The site on this YdhG-like domain-containing protein from Lactobacillales poses a problem of mixed chemistry. Its largely helical surface sets charged glutamates beside aromatic and aliphatic side chains, so a binder that covers the nonpolar parts must also compensate for the water it strips from the acids. The binder here is a nanobody. All structures and effects on binding come from modeling, and none has been tested by experiment.

Target sequence: MNTFTEFISAIEDPKHRARVEEVLTWVSETFPQLKTRIAWNQPMFTDHGTFIVGFSISKKHMAFTPEEAGISHFEDDLKAAKIDHTKGIVRMPWDQPFNYELLKQMIEFNIQDKAKIDKFWRPVKRT

Starting nanobody: EVQLVESGGGLVQAGESLRLSCAASGSLEEYAVVGWYRQPPGKQREGVAAILLSGTTNYAESVKGRFAISKANAKNTVYLQMNSLRPEDTAVYYCKVAKLFQSYWGQGTQVTVSS

This is the structural model for those sequences.
Amino acid sequence: MNTFTEFISAIEDPKHRARVEEVLTWVSETFPQLKTRIAWNQPMFTDHGTFIVGFSISKKHMAFTPEEAGISHFEDDLKAAKIDHTKGIVRMPWDQPFNYELLKQMIEFNIQDKAKIDKFWRPVKRT
Amino acid sequence: EVQLVESGGGLVQAGESLRLSCAASGSLEEYAVVGWYRQPPGKQREGVAAILLSGTTNYAESVKGRFAISKANAKNTVYLQMNSLRPEDTAVYYCKVAKLFQSYWGQGTQVTVSS
């Protein structure tokens, strides 16, 4: 059973559907050590049980989240490239090329930074 | 389901060029990722170049600026142009096609670069 296939099949716009398939396939091919799952109706990739990256879509964009720590680590790069983001997600408009280099860097960062984390999410830190 | 046959490998001197071809038995347009991998002697297989369904290309850092991937959909063929070859490029080169959770490998072609 391939739940990523169900997520992709539910996308009405053929161009959006093709991009989502391309991006998810690319992640699987580039990072074959990652495992796949659906959680909260979103495609996700994990490493040794910890969350690495998750994907969602909207009318205007494809989005991904590397957790807040992943966003904050790349904040200067996101601003320099004028990439739309919140504290928790990066937005990739359908009408612009997908930024694979940024996605690669965020995944690589999380694999390394979370290598010793065995919980699904990063621990919440207090200052 | 699809069969892939690589060709164009051989023995060359450092600084020379080679062009690899990978002929597919079916349409390449079905695959979201089409790429080249290599296995150097005594090392694990590593990615070299990929061309995505959108036309986007990716390269390993060690080959950027020297190698170029291209695809001729009408001929069901993917190419790897390898320029400025170095002894470190010596490996068996494989082509691969992938869509979500399904992929096929070629049998490989040897490239040997002597100094």

Residues are numbered sequentially along each chain, not by an antibody scheme. At the start, the nanobody's CDR1 and CDR2 cover the target helix that carries Glu22, Thr25, Trp26 and Glu29. Framework Tyr37 and CDR3 Lys96 give Glu29 polar partners, while CDR3 Leu100 and Phe101 reach toward the target's Phe4.

## Variant 1: positions 53 and 98

Changing leucine 53 to aspartate in CDR2 and alanine 98 to arginine in CDR3 is predicted to weaken binding greatly. Leu53 hydrogen-bonds through its backbone to the target's Glu22, and Ala98 lies against Glu29, but the variant has no reliable pose. Aspartate may repel Glu22, or arginine may be too large for its space despite a complementary charge.

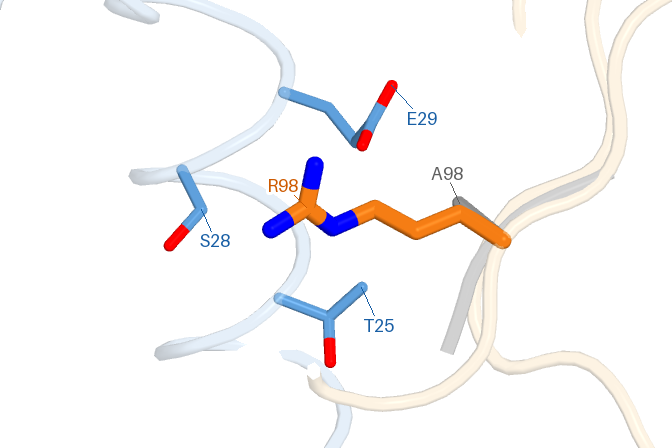
Alanine 98 to arginine near target Thr25, Ser28 and Glu29, with the variant laid onto the earlier pose, the old side chain gray, the new one orange and target residues blue. Each close-up shows one of several predicted models, with close polar atoms joined by dashes; the text follows the consensus of the predictions, so the two can differ.

## Variant 2: positions 33 and 100

Valine 33 to alanine in CDR1, with leucine 100 to glutamine in CDR3, is predicted to diminish binding sharply. Val33 rests on the target's Thr25, Trp26 and Glu29, while Leu100 touches Phe4 and Leu24 and makes a backbone hydrogen bond to Thr25. No dependable pose remains. Both substitutions give up nonpolar surface, and either could be responsible.

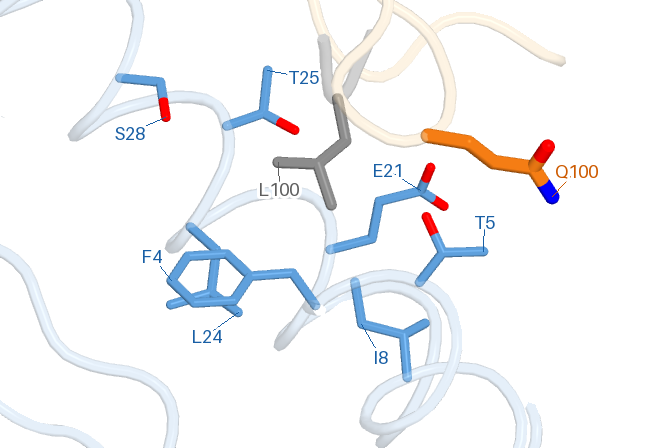
Leucine 100 to glutamine among target Phe4, Thr5, Ile8, Glu21, Leu24, Thr25 and Ser28.

## Variant 3: position 58

Replacing asparagine 58 with glutamine in CDR2 is predicted to strengthen binding. Asparagine hydrogen-bonds to the target's Trp26, and glutamine keeps that bond while also lying against the tryptophan. The extra methylene probably lets the side chain cover some of the ring without sacrificing its polar partner. This becomes the best design so far.

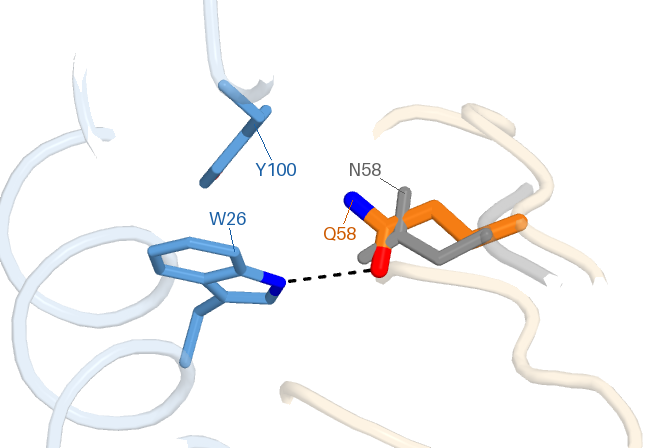
Asparagine 58 to glutamine beside target Trp26 and Tyr100.

## Variant 4: positions 54, 100, 101 and 103

Serine 54 to arginine, leucine 100 to methionine, phenylalanine 101 to serine and serine 103 to valine are together predicted to weaken binding severely. Beforehand, CDR2 Ser54 hydrogen-bonds to the target's Glu22. In CDR3, Leu100 and Phe101 share the area around Phe4, and Ser103 grazes Glu29. The variant cannot be placed with confidence, and with polar and nonpolar contacts altered at once, the cause is unresolved.

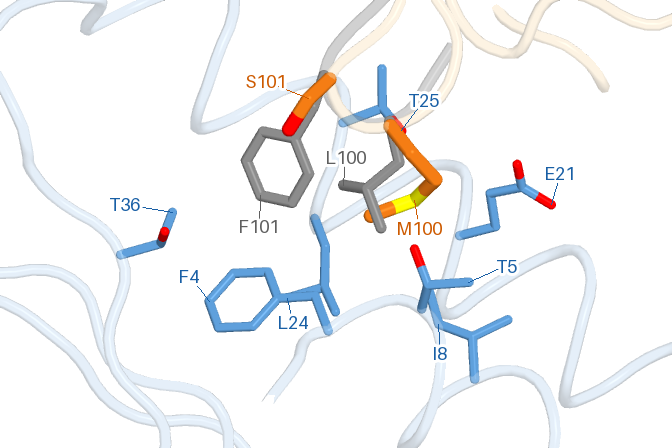
Leucine 100 to methionine and phenylalanine 101 to serine near target Phe4, Thr5, Ile8, Glu21, Leu24, Thr25 and Thr36.

## Variant 5: position 99

With lysine 99 changed to phenylalanine in CDR3, binding is predicted to diminish greatly. Lys99 only brushes the target's Glu21 and Thr25. The variant adopts a different pose, in which Phe99 meets Ala39, Trp40, Met44, Phe120 and Trp121 and forms a backbone hydrogen bond to Gln42. The exposed ring may favor this competing nonpolar patch, but its new contacts do not make a better complex.

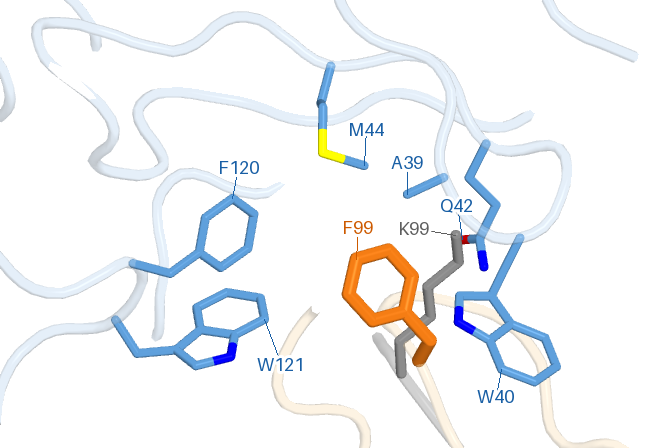
Lysine 99 to phenylalanine with target Ala39, Trp40, Gln42, Met44, Phe120 and Trp121, the old binder laid onto the new pose.

## Variant 6: position 101

Phenylalanine 101 to serine, on its own, is predicted to leave binding about the same. The ring touches the target's Met1, Phe4 and Thr36, whereas serine holds no lasting contact, and the neighboring binder residue Leu100 shifts from Leu24 to Ile8. The ring's contacts appear dispensable, perhaps because Leu100 still finds nonpolar surface. The substitution is not kept.

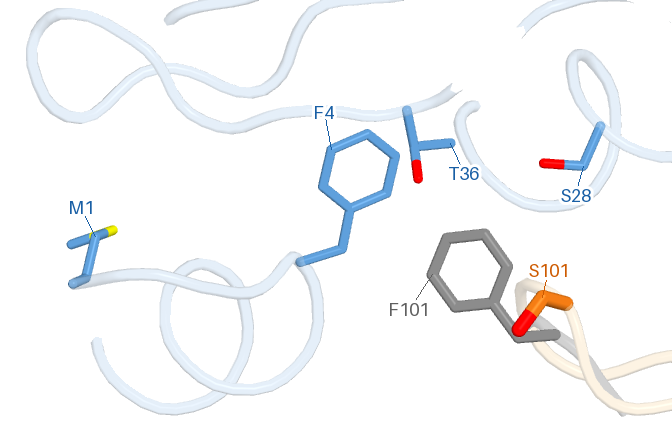
Phenylalanine 101 to serine near target Met1, Phe4, Ser28 and Thr36.

## Variant 7: position 52

Substituting leucine 52 to tyrosine in CDR2 is predicted to weaken binding drastically. Leucine nestles among the target's Glu22, Trp26 and Tyr100, and with tyrosine the model finds no convincing pose. An aromatic partner might seem to suit these rings, but the space probably cannot take a longer, rigid side chain.

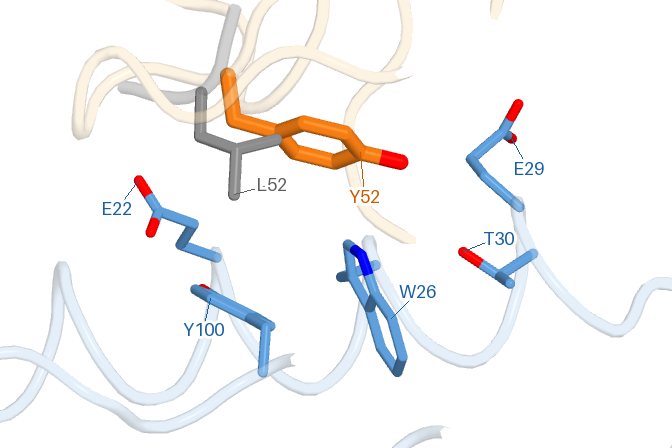
Leucine 52 to tyrosine among target Glu22, Trp26, Glu29, Thr30 and Tyr100.

## Variant 8: position 33

When valine 33 becomes serine, binding is predicted to diminish steeply. Valine's contacts with the target's Thr25, Trp26 and Glu29 disappear, and serine makes no stable replacement. A new contact between binder Leu53 and target Ala18 does not compensate. Together with the alanine in variant 2, this suggests that the center of the site needs valine's branched, nonpolar bulk.

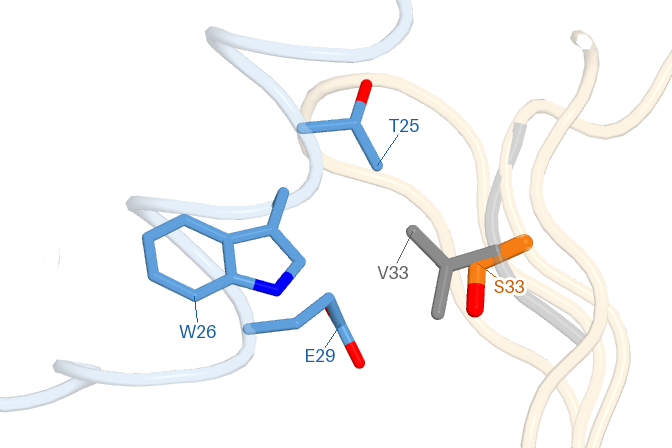
Valine 33 to serine beside target Thr25, Trp26 and Glu29.

## Variant 9: position 54

Serine 54 to arginine, now alone, is predicted to weaken binding greatly. Serine hydrogen-bonds to the target's Glu22 through both backbone and side chain, while the arginine variant has no trustworthy pose. Opposite charge is apparently no substitute for a short hydroxyl in the right place. This substitution could by itself account for variant 4.

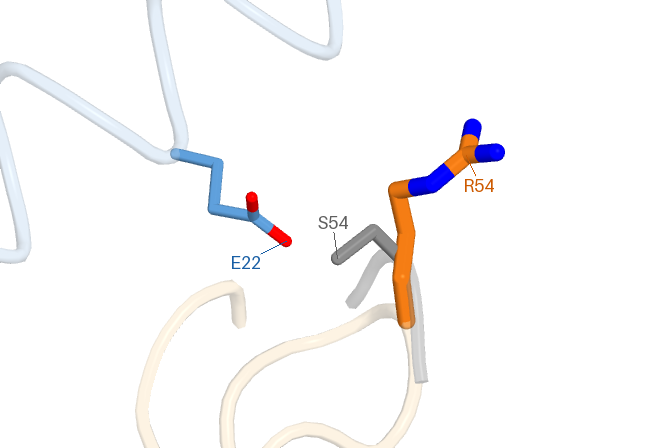
Serine 54 to arginine beside target Glu22.

## Variant 10: positions 53 and 103

Pairing leucine 53 to serine with serine 103 to arginine is predicted to boost binding. Ser53 retains the backbone hydrogen bond to the target's Glu22 and adds one from its hydroxyl. Arg103, like the serine before it, only skims Glu29. Elsewhere, binder Lys99 settles against Glu21, and Leu100 trades Leu24 for Ile8. The added bond is a plausible source of the gain, though neither substitution is isolated. Both enter the best design so far.

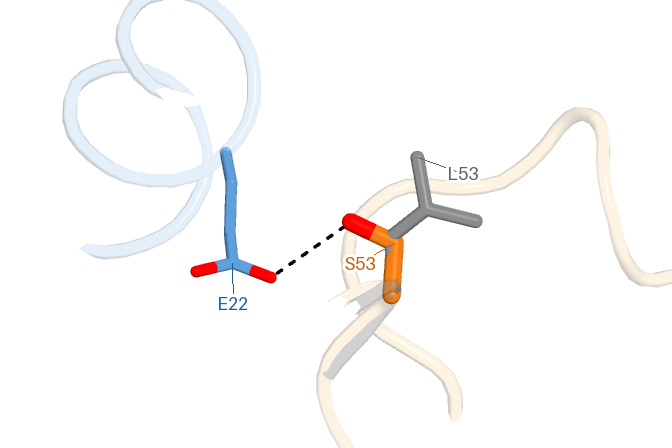
Leucine 53 to serine beside target Glu22.

## Variant 11: positions 54, 58, 101 and 103

Serine 54 to threonine, glutamine 58 to serine, phenylalanine 101 to leucine and arginine 103 to serine are jointly predicted to diminish binding heavily. These positions contact the target's Glu22, Trp26, the Phe4 and Thr36 area, and, faintly, Glu29, respectively. No reliable pose emerges. Threonine's methyl could crowd the bonds to Glu22, and Ser58 may fall short of Trp26, but the effects cannot be separated.

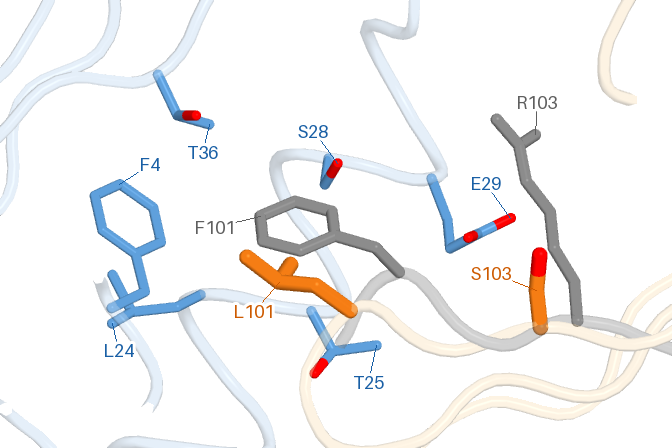
Phenylalanine 101 to leucine and arginine 103 to serine near target Phe4, Leu24, Thr25, Ser28, Glu29 and Thr36.

## Variant 12: positions 32, 99, 101 and 103

Alanine 32 to proline, lysine 99 to phenylalanine, phenylalanine 101 to leucine and arginine 103 to serine are predicted to strengthen binding as a group. In CDR1, Ala32 touches only the target's Thr25, whereas Pro32 also reaches Glu21 and Glu22 and may stiffen the loop. Phe99 lies against Glu21 as lysine did. Leu101 loses the contact with Phe4 and merely grazes Ser28 and Thr36, while Ser103 stays at the fringe of Glu29.

Proline's broader contact is a likely contributor, though no single substitution can be credited. Phe99 no longer comes with the changed pose of variant 5, so its effect seems to depend on the surrounding sequence. All four substitutions carry forward into the best design so far.

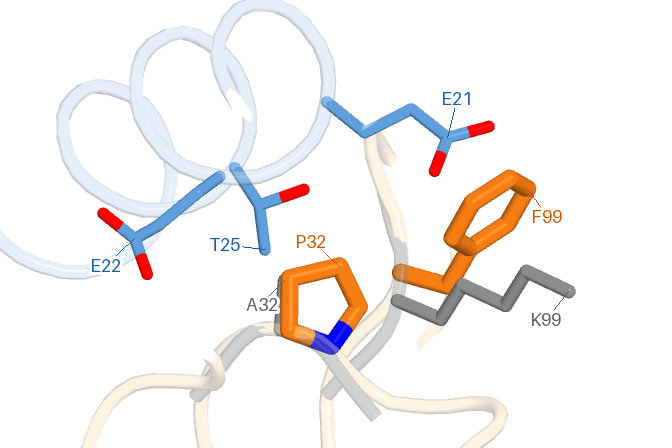
Alanine 32 to proline and lysine 99 to phenylalanine beside target Glu21, Glu22 and Thr25.

## Variant 13: positions 32, 54, 98 and 101

Combining proline 32 to leucine, serine 54 to alanine, alanine 98 to tryptophan and leucine 101 to threonine is predicted to weaken binding severely. The pose becomes uncertain. Ala54 lacks the hydroxyl that bonds to the target's Glu22, while Leu32 and Trp98 add bulk where small residues lay against the helix. Any of these could matter more than the light contacts of Leu101.

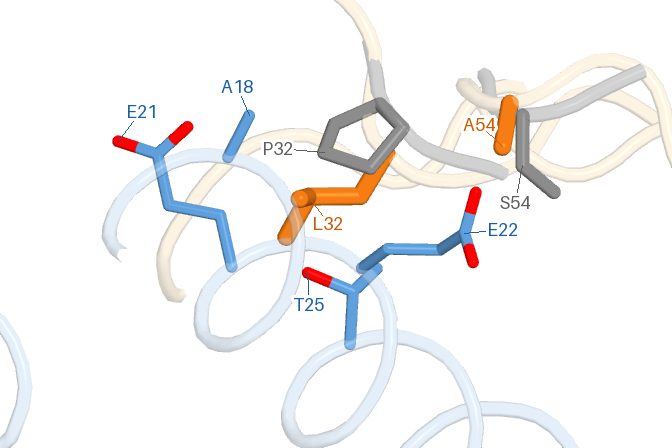
Proline 32 to leucine and serine 54 to alanine near target Ala18, Glu21, Glu22 and Thr25, with the variant laid onto the earlier pose.

## Variant 14: position 32

Exchanging proline 32 to tyrosine is predicted to diminish binding greatly. Proline fits against the target's Glu21, Glu22 and Thr25, but the tyrosine variant yields no credible pose. Since alanine and proline are both accommodated, and the leucine variant also fares poorly, the position probably has room only for a compact residue.

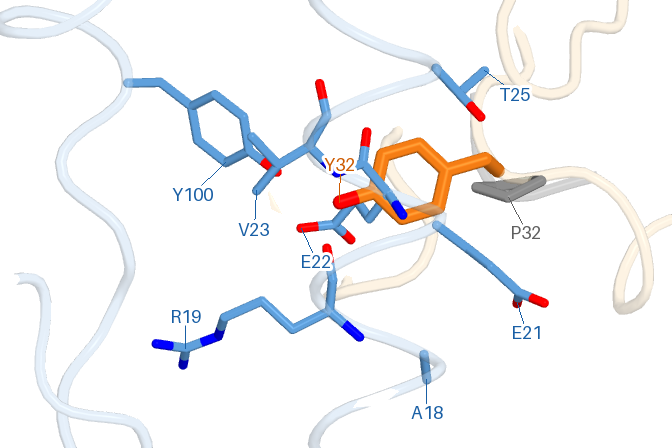
Proline 32 to tyrosine near target Ala18, Arg19, Glu21, Glu22, Val23, Thr25 and Tyr100, with the variant laid onto the earlier pose.

## Variant 15: positions 98, 99, 100 and 103

Alanine 98 to proline, phenylalanine 99 to tyrosine, leucine 100 to threonine and serine 103 to tryptophan, all in CDR3, are predicted to weaken binding sharply. The original residues contact the target's Glu29, Glu21, Ile8 and Thr25, and the variant has no settled pose. Proline could distort the loop that presents the backbone bond to Thr25, and threonine offers Ile8 less nonpolar surface, but neither explanation is isolated.

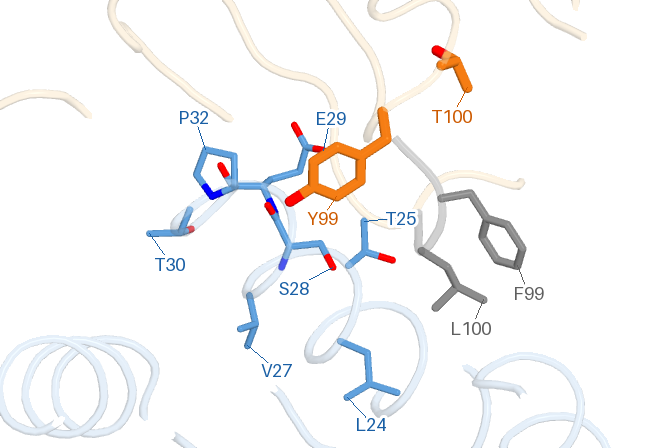
Phenylalanine 99 to tyrosine and leucine 100 to threonine, with the variant laid onto the earlier pose and target Leu24, Thr25, Val27, Ser28, Glu29, Thr30 and Pro32 drawn.

## Variant 16: positions 53 and 54

Serine 53 to threonine with serine 54 to alanine is predicted to diminish binding steeply. Both positions keep their backbone hydrogen bonds to the target's Glu22, but both lose their side-chain bonds. Alanine has no hydroxyl, and threonine's methyl may hold its hydroxyl in an unsuitable orientation. Backbone bonds alone seem insufficient for this carboxylate.

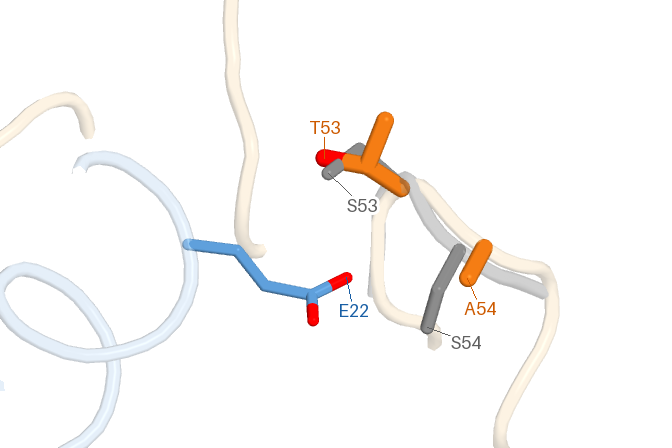
Serine 53 to threonine and serine 54 to alanine beside target Glu22.

## Variant 17: position 100

Changing leucine 100 to arginine is predicted to weaken binding greatly. Leucine contacts the target's Ile8 and bonds through its backbone to Thr25, whereas arginine only brushes Glu21. The binder also loses the contacts of Pro32 with Glu22 and Phe99 with Glu21, along with Tyr37's hydrogen bond to Glu29. In return, Leu101 meets Phe4 and Ser103 bonds to Glu29, which does not make up the loss. A charged group probably cannot occupy leucine's nonpolar niche, unsettling the wider interface.

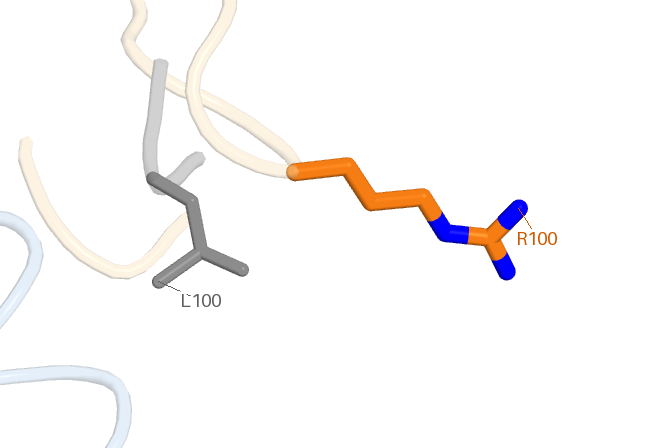
Leucine 100 to arginine, with the old binder laid onto the new pose and no target residue close enough to draw.

## The resulting design

Variant 12 is the best design overall. It differs from the start by Pro32, Ser53, Gln58, Phe99 and Leu101. Its interface is modeled with confidence, and it is predicted to bind far more strongly than the starting nanobody.

Final nanobody: EVQLVESGGGLVQAGESLRLSCAASGSLEEYPVVGWYRQPPGKQREGVAAILSSGTTQYAESVKGRFAISKANAKNTVYLQMNSLRPEDTAVYYCKVAFLLQSYWGQGTQVTVSS

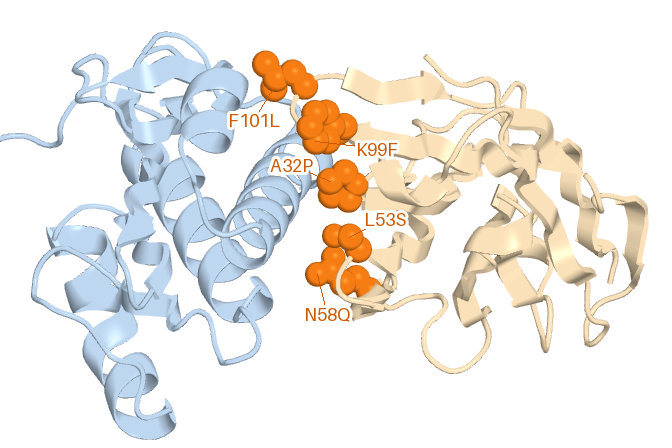
The whole final complex, with the target pale blue, the binder pale orange and side chains that differ from the start as orange spheres.

## What this target wants

The predictions favor a close fit along the target helix from Glu21 to Glu29. Glu22 is best served by small hydroxyl side chains, the binder's Ser53 and Ser54, which bond through backbone and side chain alike. Around the target's Trp26, the models favor medium aliphatic residues at binder positions 33 and 52, with Gln58 supplying both a hydrogen bond and packing. Position 32 suits a compact residue such as proline, and Leu100 links the target's Ile8 and Thr25. Tyr37 and Lys96 partner Glu29 in the final model, although neither was varied.

Binder positions 101 and 103 appear more forgiving, while phenylalanine at 99 depends on context. The predictions argue against aromatic bulk at 32 or 52, shrinking Val33, losing the serine bonds to Glu22, and placing arginine at 54 or 100. Enlarging Ala98 also looks unpromising, though it was tried only in combinations. Despite the acidic surface, well-placed hydrogen bonds and snug packing are favored over simply adding positive charge.